Point mutations in a minibinder against a Clostridium chagasin-domain protein

Target sequence: MNISLEGNPIASCGWEYSTKTDGIINEDYDEYITNNNGLYGSGGIYTWKFLALKEGTTEITFRYSQPWEKEKVYEIKTYICTVDKELNIFIKEKYLVILLYI

Starting minibinder sequence: MKEYRYELENGYYVYLEADPERDPLIVMGYIYDKRLSDEPTEEARISGLILRLDGNKIINFPGFLRPDVDPELVNKLYKEMKKIAEEVLRELAQ

Modelled complex:
Amino acid sequence: MNISLEGNPIASCGWEYSTKTDGIINEDYDEYITNNNGLYGSGGIYTWKFLALKEGTTEITFRYSQPWEKEKVYEIKTYICTVDKELNIFIKEKYLVILLYI
Amino acid sequence: MKEYRYELENGYYVYLEADPERDPLIVMGYIYDKRLSDEPTEEARISGLILRLDGNKIINFPGFLRPDVDPELVNKLYKEMKKIAEEVLRELAQ
């Protein structure tokens, strides 16, 4: 199961993630591929591949920040991730509208 | 600033740098291709990453993968660099 986010590491910012509950999914790989158009600062795509470990539900929160200044978060994206008994992964984005419900 | 160099197969090497007095600790890493340059130049760089140690957890900031290199090869080398960088980061934390 892949999650892809746009970003631009030129400002020394990057995406990091955390999970609410460990042991449900695990990262297989991550990568960032720039837009290969020769333009400096054009950005690119971050991709993470996750594998199911066991049945359950977790949340994956991605934070866009500078590595040395973790308190200053520029963007947050959260995904609800559910793994069934057959180890199928289902995902949906948790939107700001959901936060207004709380 | 500490610098580390680890030779890999087929003319690649990992270059890491870290300030051992920094809190939190950060390791910056790059993979270089010696066939492009013997020096750690931008033209020889095929991948990079940043790791930060938050308590006992290592946080990965994925770096770039050079799109004109075989993606299977560069991903393999990236995983090797990440493992080496994690070991360096934990050693510095001792």

The target is a proteinase inhibitor I42 chagasin domain-containing protein from Clostridium, and the site consists of β-strands and adjoining loops. At the start, strand 5 of the 94-residue binder lays I59, F61 and P62 against target G14, E16, Y46 and P67. Binder R22, I26, I50, R52 and D54 meet the target loop carrying P67, W68 and K70.

All structures and binding outcomes here come from computational prediction, and none has been measured experimentally. Each variant is made from, and compared with, the current lead, meaning the best design so far. Mutations always refer to the binder.

1. L25I changes a loop leucine that has no consistent contact with the target. Computed binding stays about level, and the starting design remains the current lead. Isoleucine makes no lasting contact either, so the altered branching probably goes unnoticed at the interface.

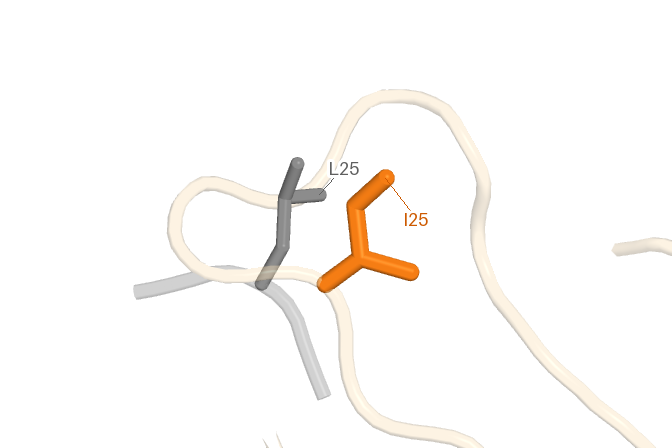
L25I, with the old side chain gray and the new one orange; target residues, blue in close-ups, are too distant to appear here. Only one of the repeated predictions is pictured each time, with dashes for its possible hydrogen bonds; some don't hold up in repeat predictions, and the text doesn't count them.

2. Y78R replaces a tyrosine on helix 1 that does not regularly touch the target. The mutation is predicted to strengthen binding and is carried forward. Arginine forms a salt bridge with target D30 and hydrogen-bonds to its backbone. The pose shifts, bringing binder F61 against target W15, while binder R52 loses its salt bridge to target E16 and binder D54 loses both its pairing with target K70 and its unfavorable proximity to E16. Anchoring the helix to an acidic strand is the likely benefit, though the rearrangement may contribute.

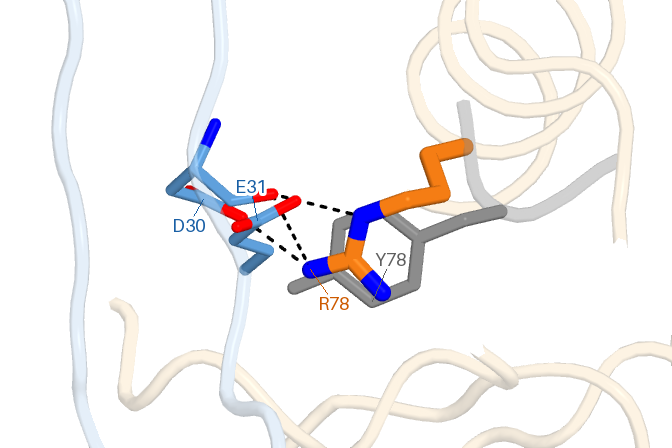
Y78R beside target D30 and E31.

3. F61E puts a carboxylate on strand 5, where the phenyl ring rests against target G14, W15, E16 and P67. The modelled interface deteriorates sharply, and F61 stays. The binder can no longer be placed reliably, so there are no new contacts to interpret. Presumably the loss of ring packing is compounded by bringing a negative charge toward target E16.

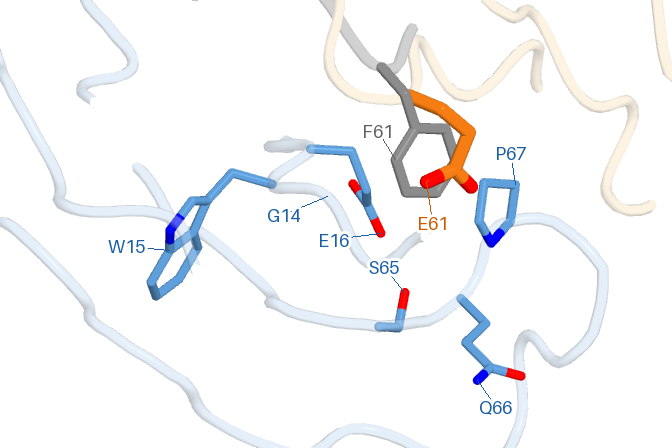
F61E laid onto the earlier pose, among target G14, W15, E16 and P67.

4. P62L alters the next residue, a proline nestled against target D30, Y46 and W48. Computed binding goes down steeply, so the proline is retained. This variant also has no dependable docking arrangement. The compact proline ring may fit the aromatic surface and restrain the backbone in a way that the larger, more flexible leucine cannot.

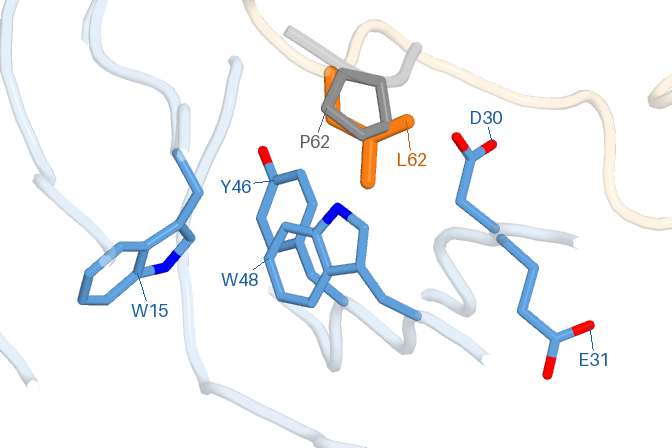
P62L with target D30, Y46 and W48.

5. F61K exchanges the ring lying on target G14, W15, E16 and P67 for a lysine. This is expected to hurt binding and is not kept. Lysine packs against target E16 and P67, forms a salt bridge with E16, and hydrogen-bonds to S65 and the backbones of G14 and S65. Binder R52 and D54 regain their salt bridges, although R52 stops packing against target P67. These polar contacts apparently cannot repay the cost of losing the ring and partly desolvating a charge.

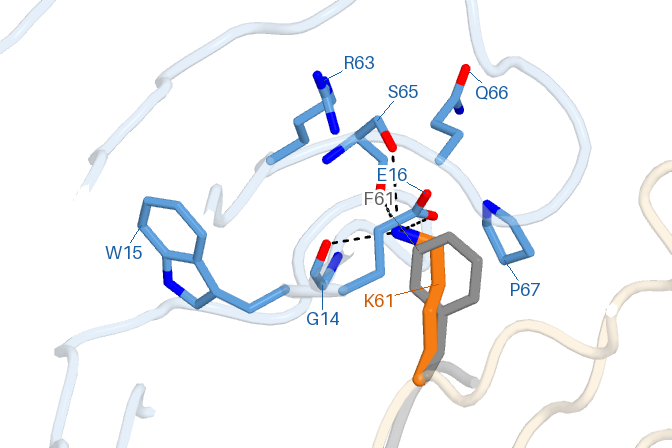
F61K surrounded by target G14, E16, S65 and P67.

6. L65T changes a strand 5 leucine that leans on target E31 and shares a backbone hydrogen bond with target Y32. The modelled interface improves, making Y78R+L65T the current lead. Threonine keeps the backbone bond and packs against target I33 instead, while binder K82 gains a salt bridge with target E27. A β-branched residue favors extended backbone, which may steady the pairing between the strands.

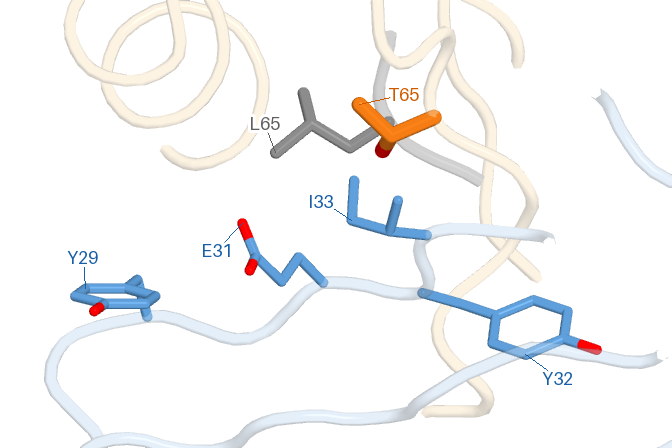
L65T alongside target E31, Y32 and I33.

7. F64E introduces an acid in place of the strand 5 phenylalanine that contacts target T34. It is predicted to weaken binding, and the current lead stands. The binder shifts, leaving the glutamate against target P9 and I10. Binder N60 and P62 lose their contacts with target D30, and binder F61 comes off target E16. Binder R52 gains a salt bridge to that glutamate, but binder R52 and D54 also approach like charges on the target. The ring may therefore help hold strand 5 in position.

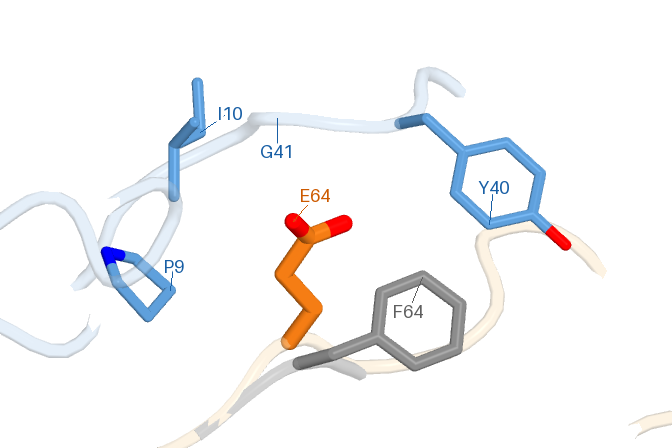
F64E near target P9 and I10, with the old binder laid onto the new pose.

8. K79R swaps one base for another on helix 1, where lysine packs against target D28 and forms a salt bridge with it. Predicted binding hardly moves, so K79 remains. Arginine preserves the salt bridge, suggesting that either positive side chain serves here.

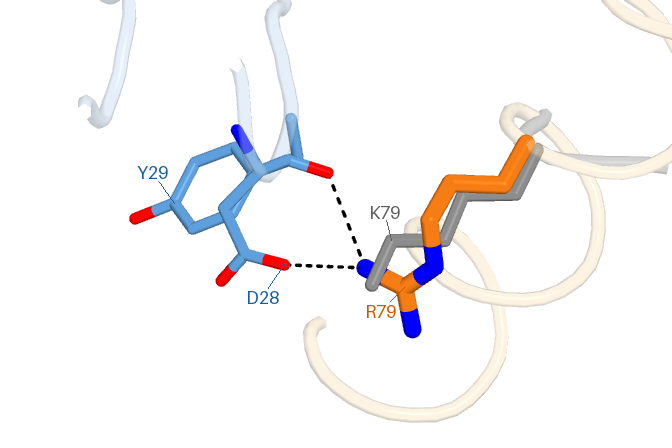
K79R next to target D28 and Y29.

9. R78K makes the opposite exchange at the arginine that engages both the carboxylate and the backbone of target D30. Computed binding goes down, and arginine is kept. Lysine makes the same kinds of contact with D30, but the salt bridge from binder K82 to target E27 disappears. The local contacts do not explain the decline; perhaps the longer arginine seats the helix better.

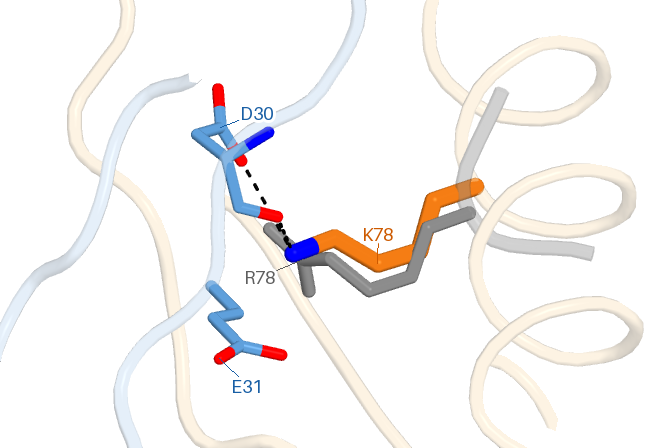
R78K opposite target D30 and E31.

10. N75R lengthens a helix 1 side chain that rests on target Y29. The mutation is expected to help binding, and the current lead becomes Y78R+L65T+N75R. Arginine still lies against Y29 and adds a salt bridge with target E31. Its length probably lets it cover the aromatic ring while delivering a positive charge to the acidic strand.

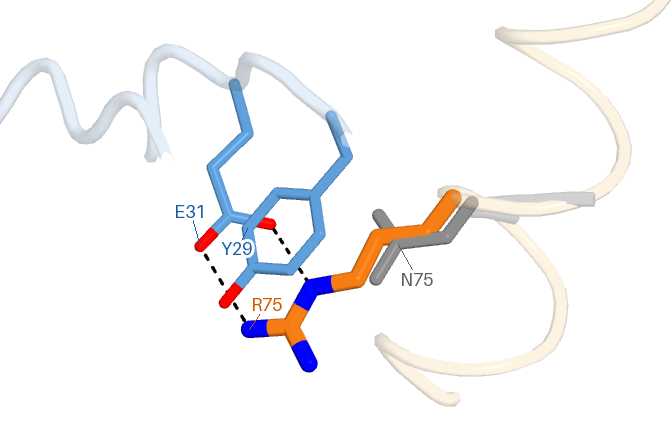
N75R with target Y29 and E31.

11. F61S substitutes a small polar residue for the ring, which in the current lead contacts target G14, E16 and P67. A large loss of binding is predicted, and the variant is set aside. Serine only grazes target G14 and W15, while binder R52 pairs with target E16 but lies near the like charge of target K70. Together with the glutamate and lysine variants, this suggests that the position needs nonpolar bulk, which lysine's methylene chain partly supplies.

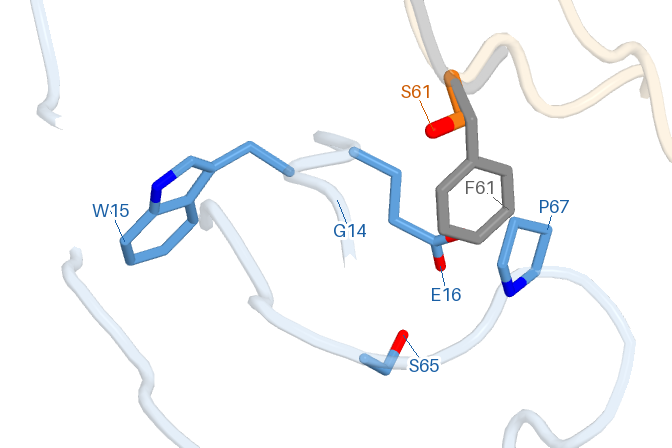
F61S facing target G14, W15, E16 and P67.

12. P67N changes the binder's own P67, a loop residue lying against target N37. The modelled interface is about as good as before, and the current lead is unchanged. Asparagine hydrogen-bonds to the backbone of target T34, and to target N37 through both side chain and backbone. Such bonds may do little more than replace those otherwise made with water.

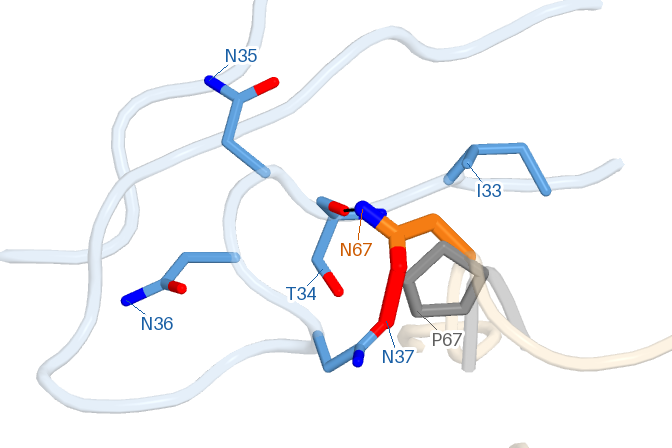
Binder P67N beside target T34 and N37.

13. R22L removes the charge from a loop residue that now only brushes target W68. There is little effect on computed binding, and R22 stays. Leucine finds no persistent contact, so the original touch was probably worth little.

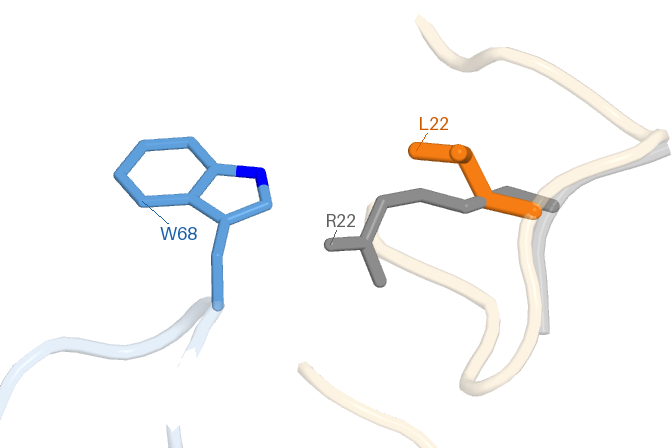
R22L near target W68.

14. D54K reverses a charge on strand 4, where aspartate makes only marginal contact with target K70. This is expected neither to help nor to hurt, and it is not adopted. Lysine has no regular partner. Nearby, binder D23 forms a salt bridge with target K70 and binder P24 settles against target W68 and K70, while binder R52 loses its packing on K70. This edge of the interface seems to accept alternative arrangements of similar value.

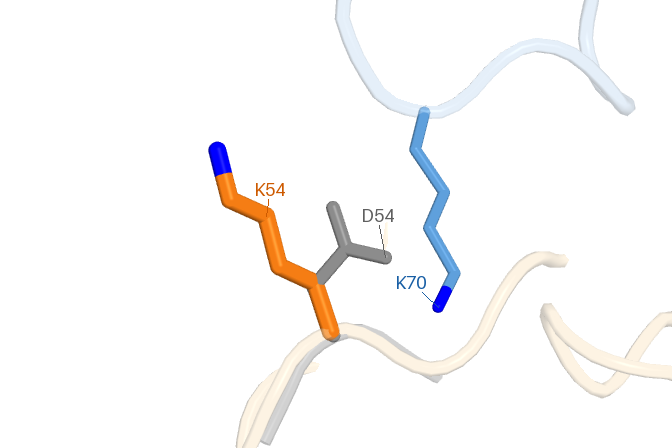
D54K and target K70.

15. I59H places an imidazole on strand 5, where isoleucine sits against target E16. Predicted binding is essentially unchanged, leaving I59 in place. Histidine maintains the packing and adds a hydrogen bond to E16, whose benefit may be offset by the cost of stripping water from the polar groups.

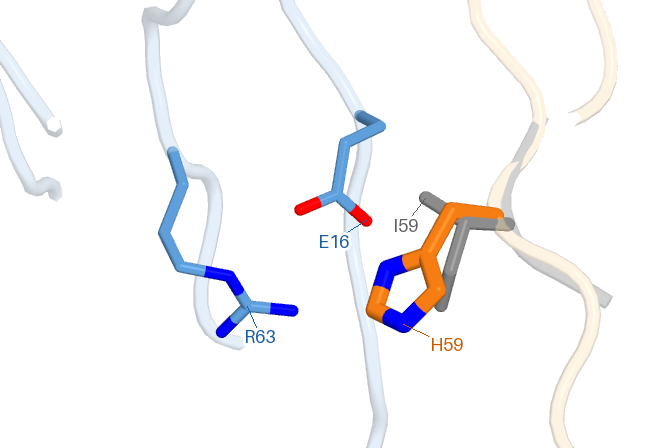
I59H with target E16 and R63.

16. R75G deletes the helix 1 side chain that covers target Y29 and pairs with target E31. The modelled interface deteriorates greatly, so R75 is retained. Glycine makes no sustained contact, although binder K79 gains packing against target D28. Losing both the packing and the salt bridge is the likely cause, and glycine may also destabilize the helix.

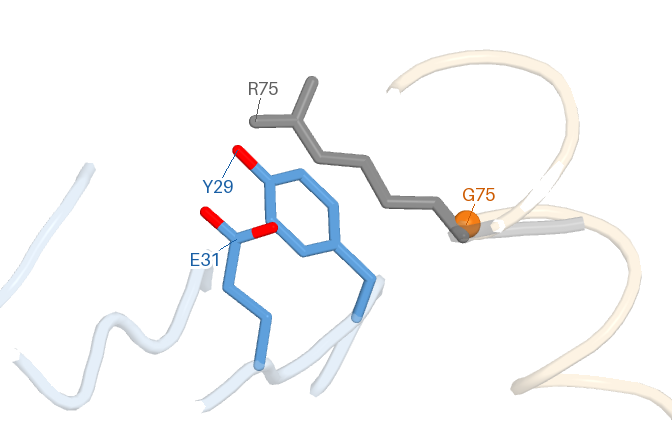
R75G across from target Y29 and E31.

17. P67T puts threonine in place of the binder loop proline that touches target N37. Computed binding holds steady, and the proline stays. Threonine hydrogen-bonds to N37 through its backbone and side chain. As with asparagine, polar contacts here seem to be an even trade for proline's packing and rigidity.

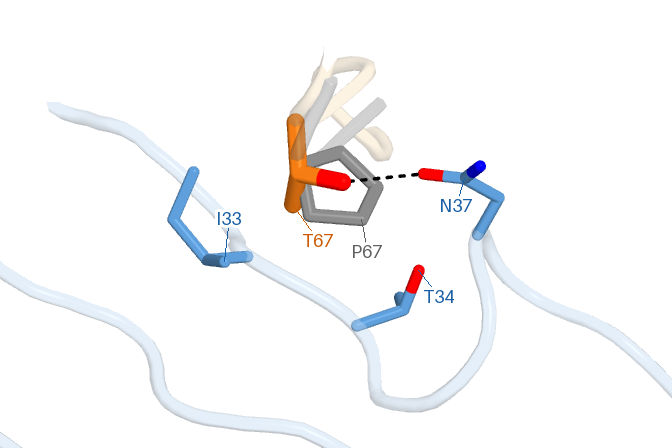
Binder P67T alongside target I33, T34 and N37.

The best design overall is Y78R+L65T+N75R. It is predicted to bind far better than the starting design, and its interface is modelled with confidence.

Final sequence: MKEYRYELENGYYVYLEADPERDPLIVMGYIYDKRLSDEPTEEARISGLILRLDGNKIINFPGFTRPDVDPELVRKLRKEMKKIAEEVLRELAQ

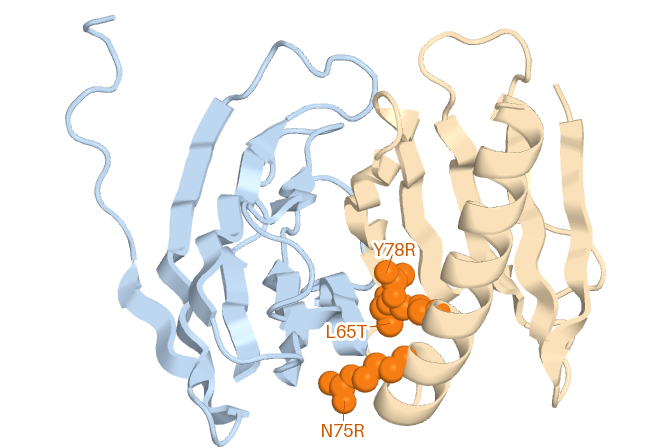
The whole final complex, with the target pale blue, the binder pale orange and the side chains that differ from the start as orange spheres.

Against this target, the predictions favor a closely fitted strand backed by a positively charged helix. On binder strand 5, they favor phenylalanine at 61 against target G14, E16 and P67, and a compact proline at 62 against target D30, Y46 and W48. Phenylalanine is preferred to glutamate at binder position 64. At 65, threonine is preferred to leucine, packing against target I33 while the backbone pairs with target Y32.

On helix 1, the favored pattern is a row of basic side chains matching the target's acidic strand: binder R75 with target E31, R78 with D30, K79 with D28, and K82 with E27. Arginine is the best residue tried at binder positions 75, where it also covers target Y29, and 78, whereas either lysine or arginine serves at 79.

The changes tried at binder positions 22, 25, 54, 59 and 67 make little predicted difference, even where they add hydrogen bonds. What the predictions argue against is a charged or small polar residue at 61, leucine at 62, an acid at 64, lysine in place of arginine at 78, and removal of the side chain at 75.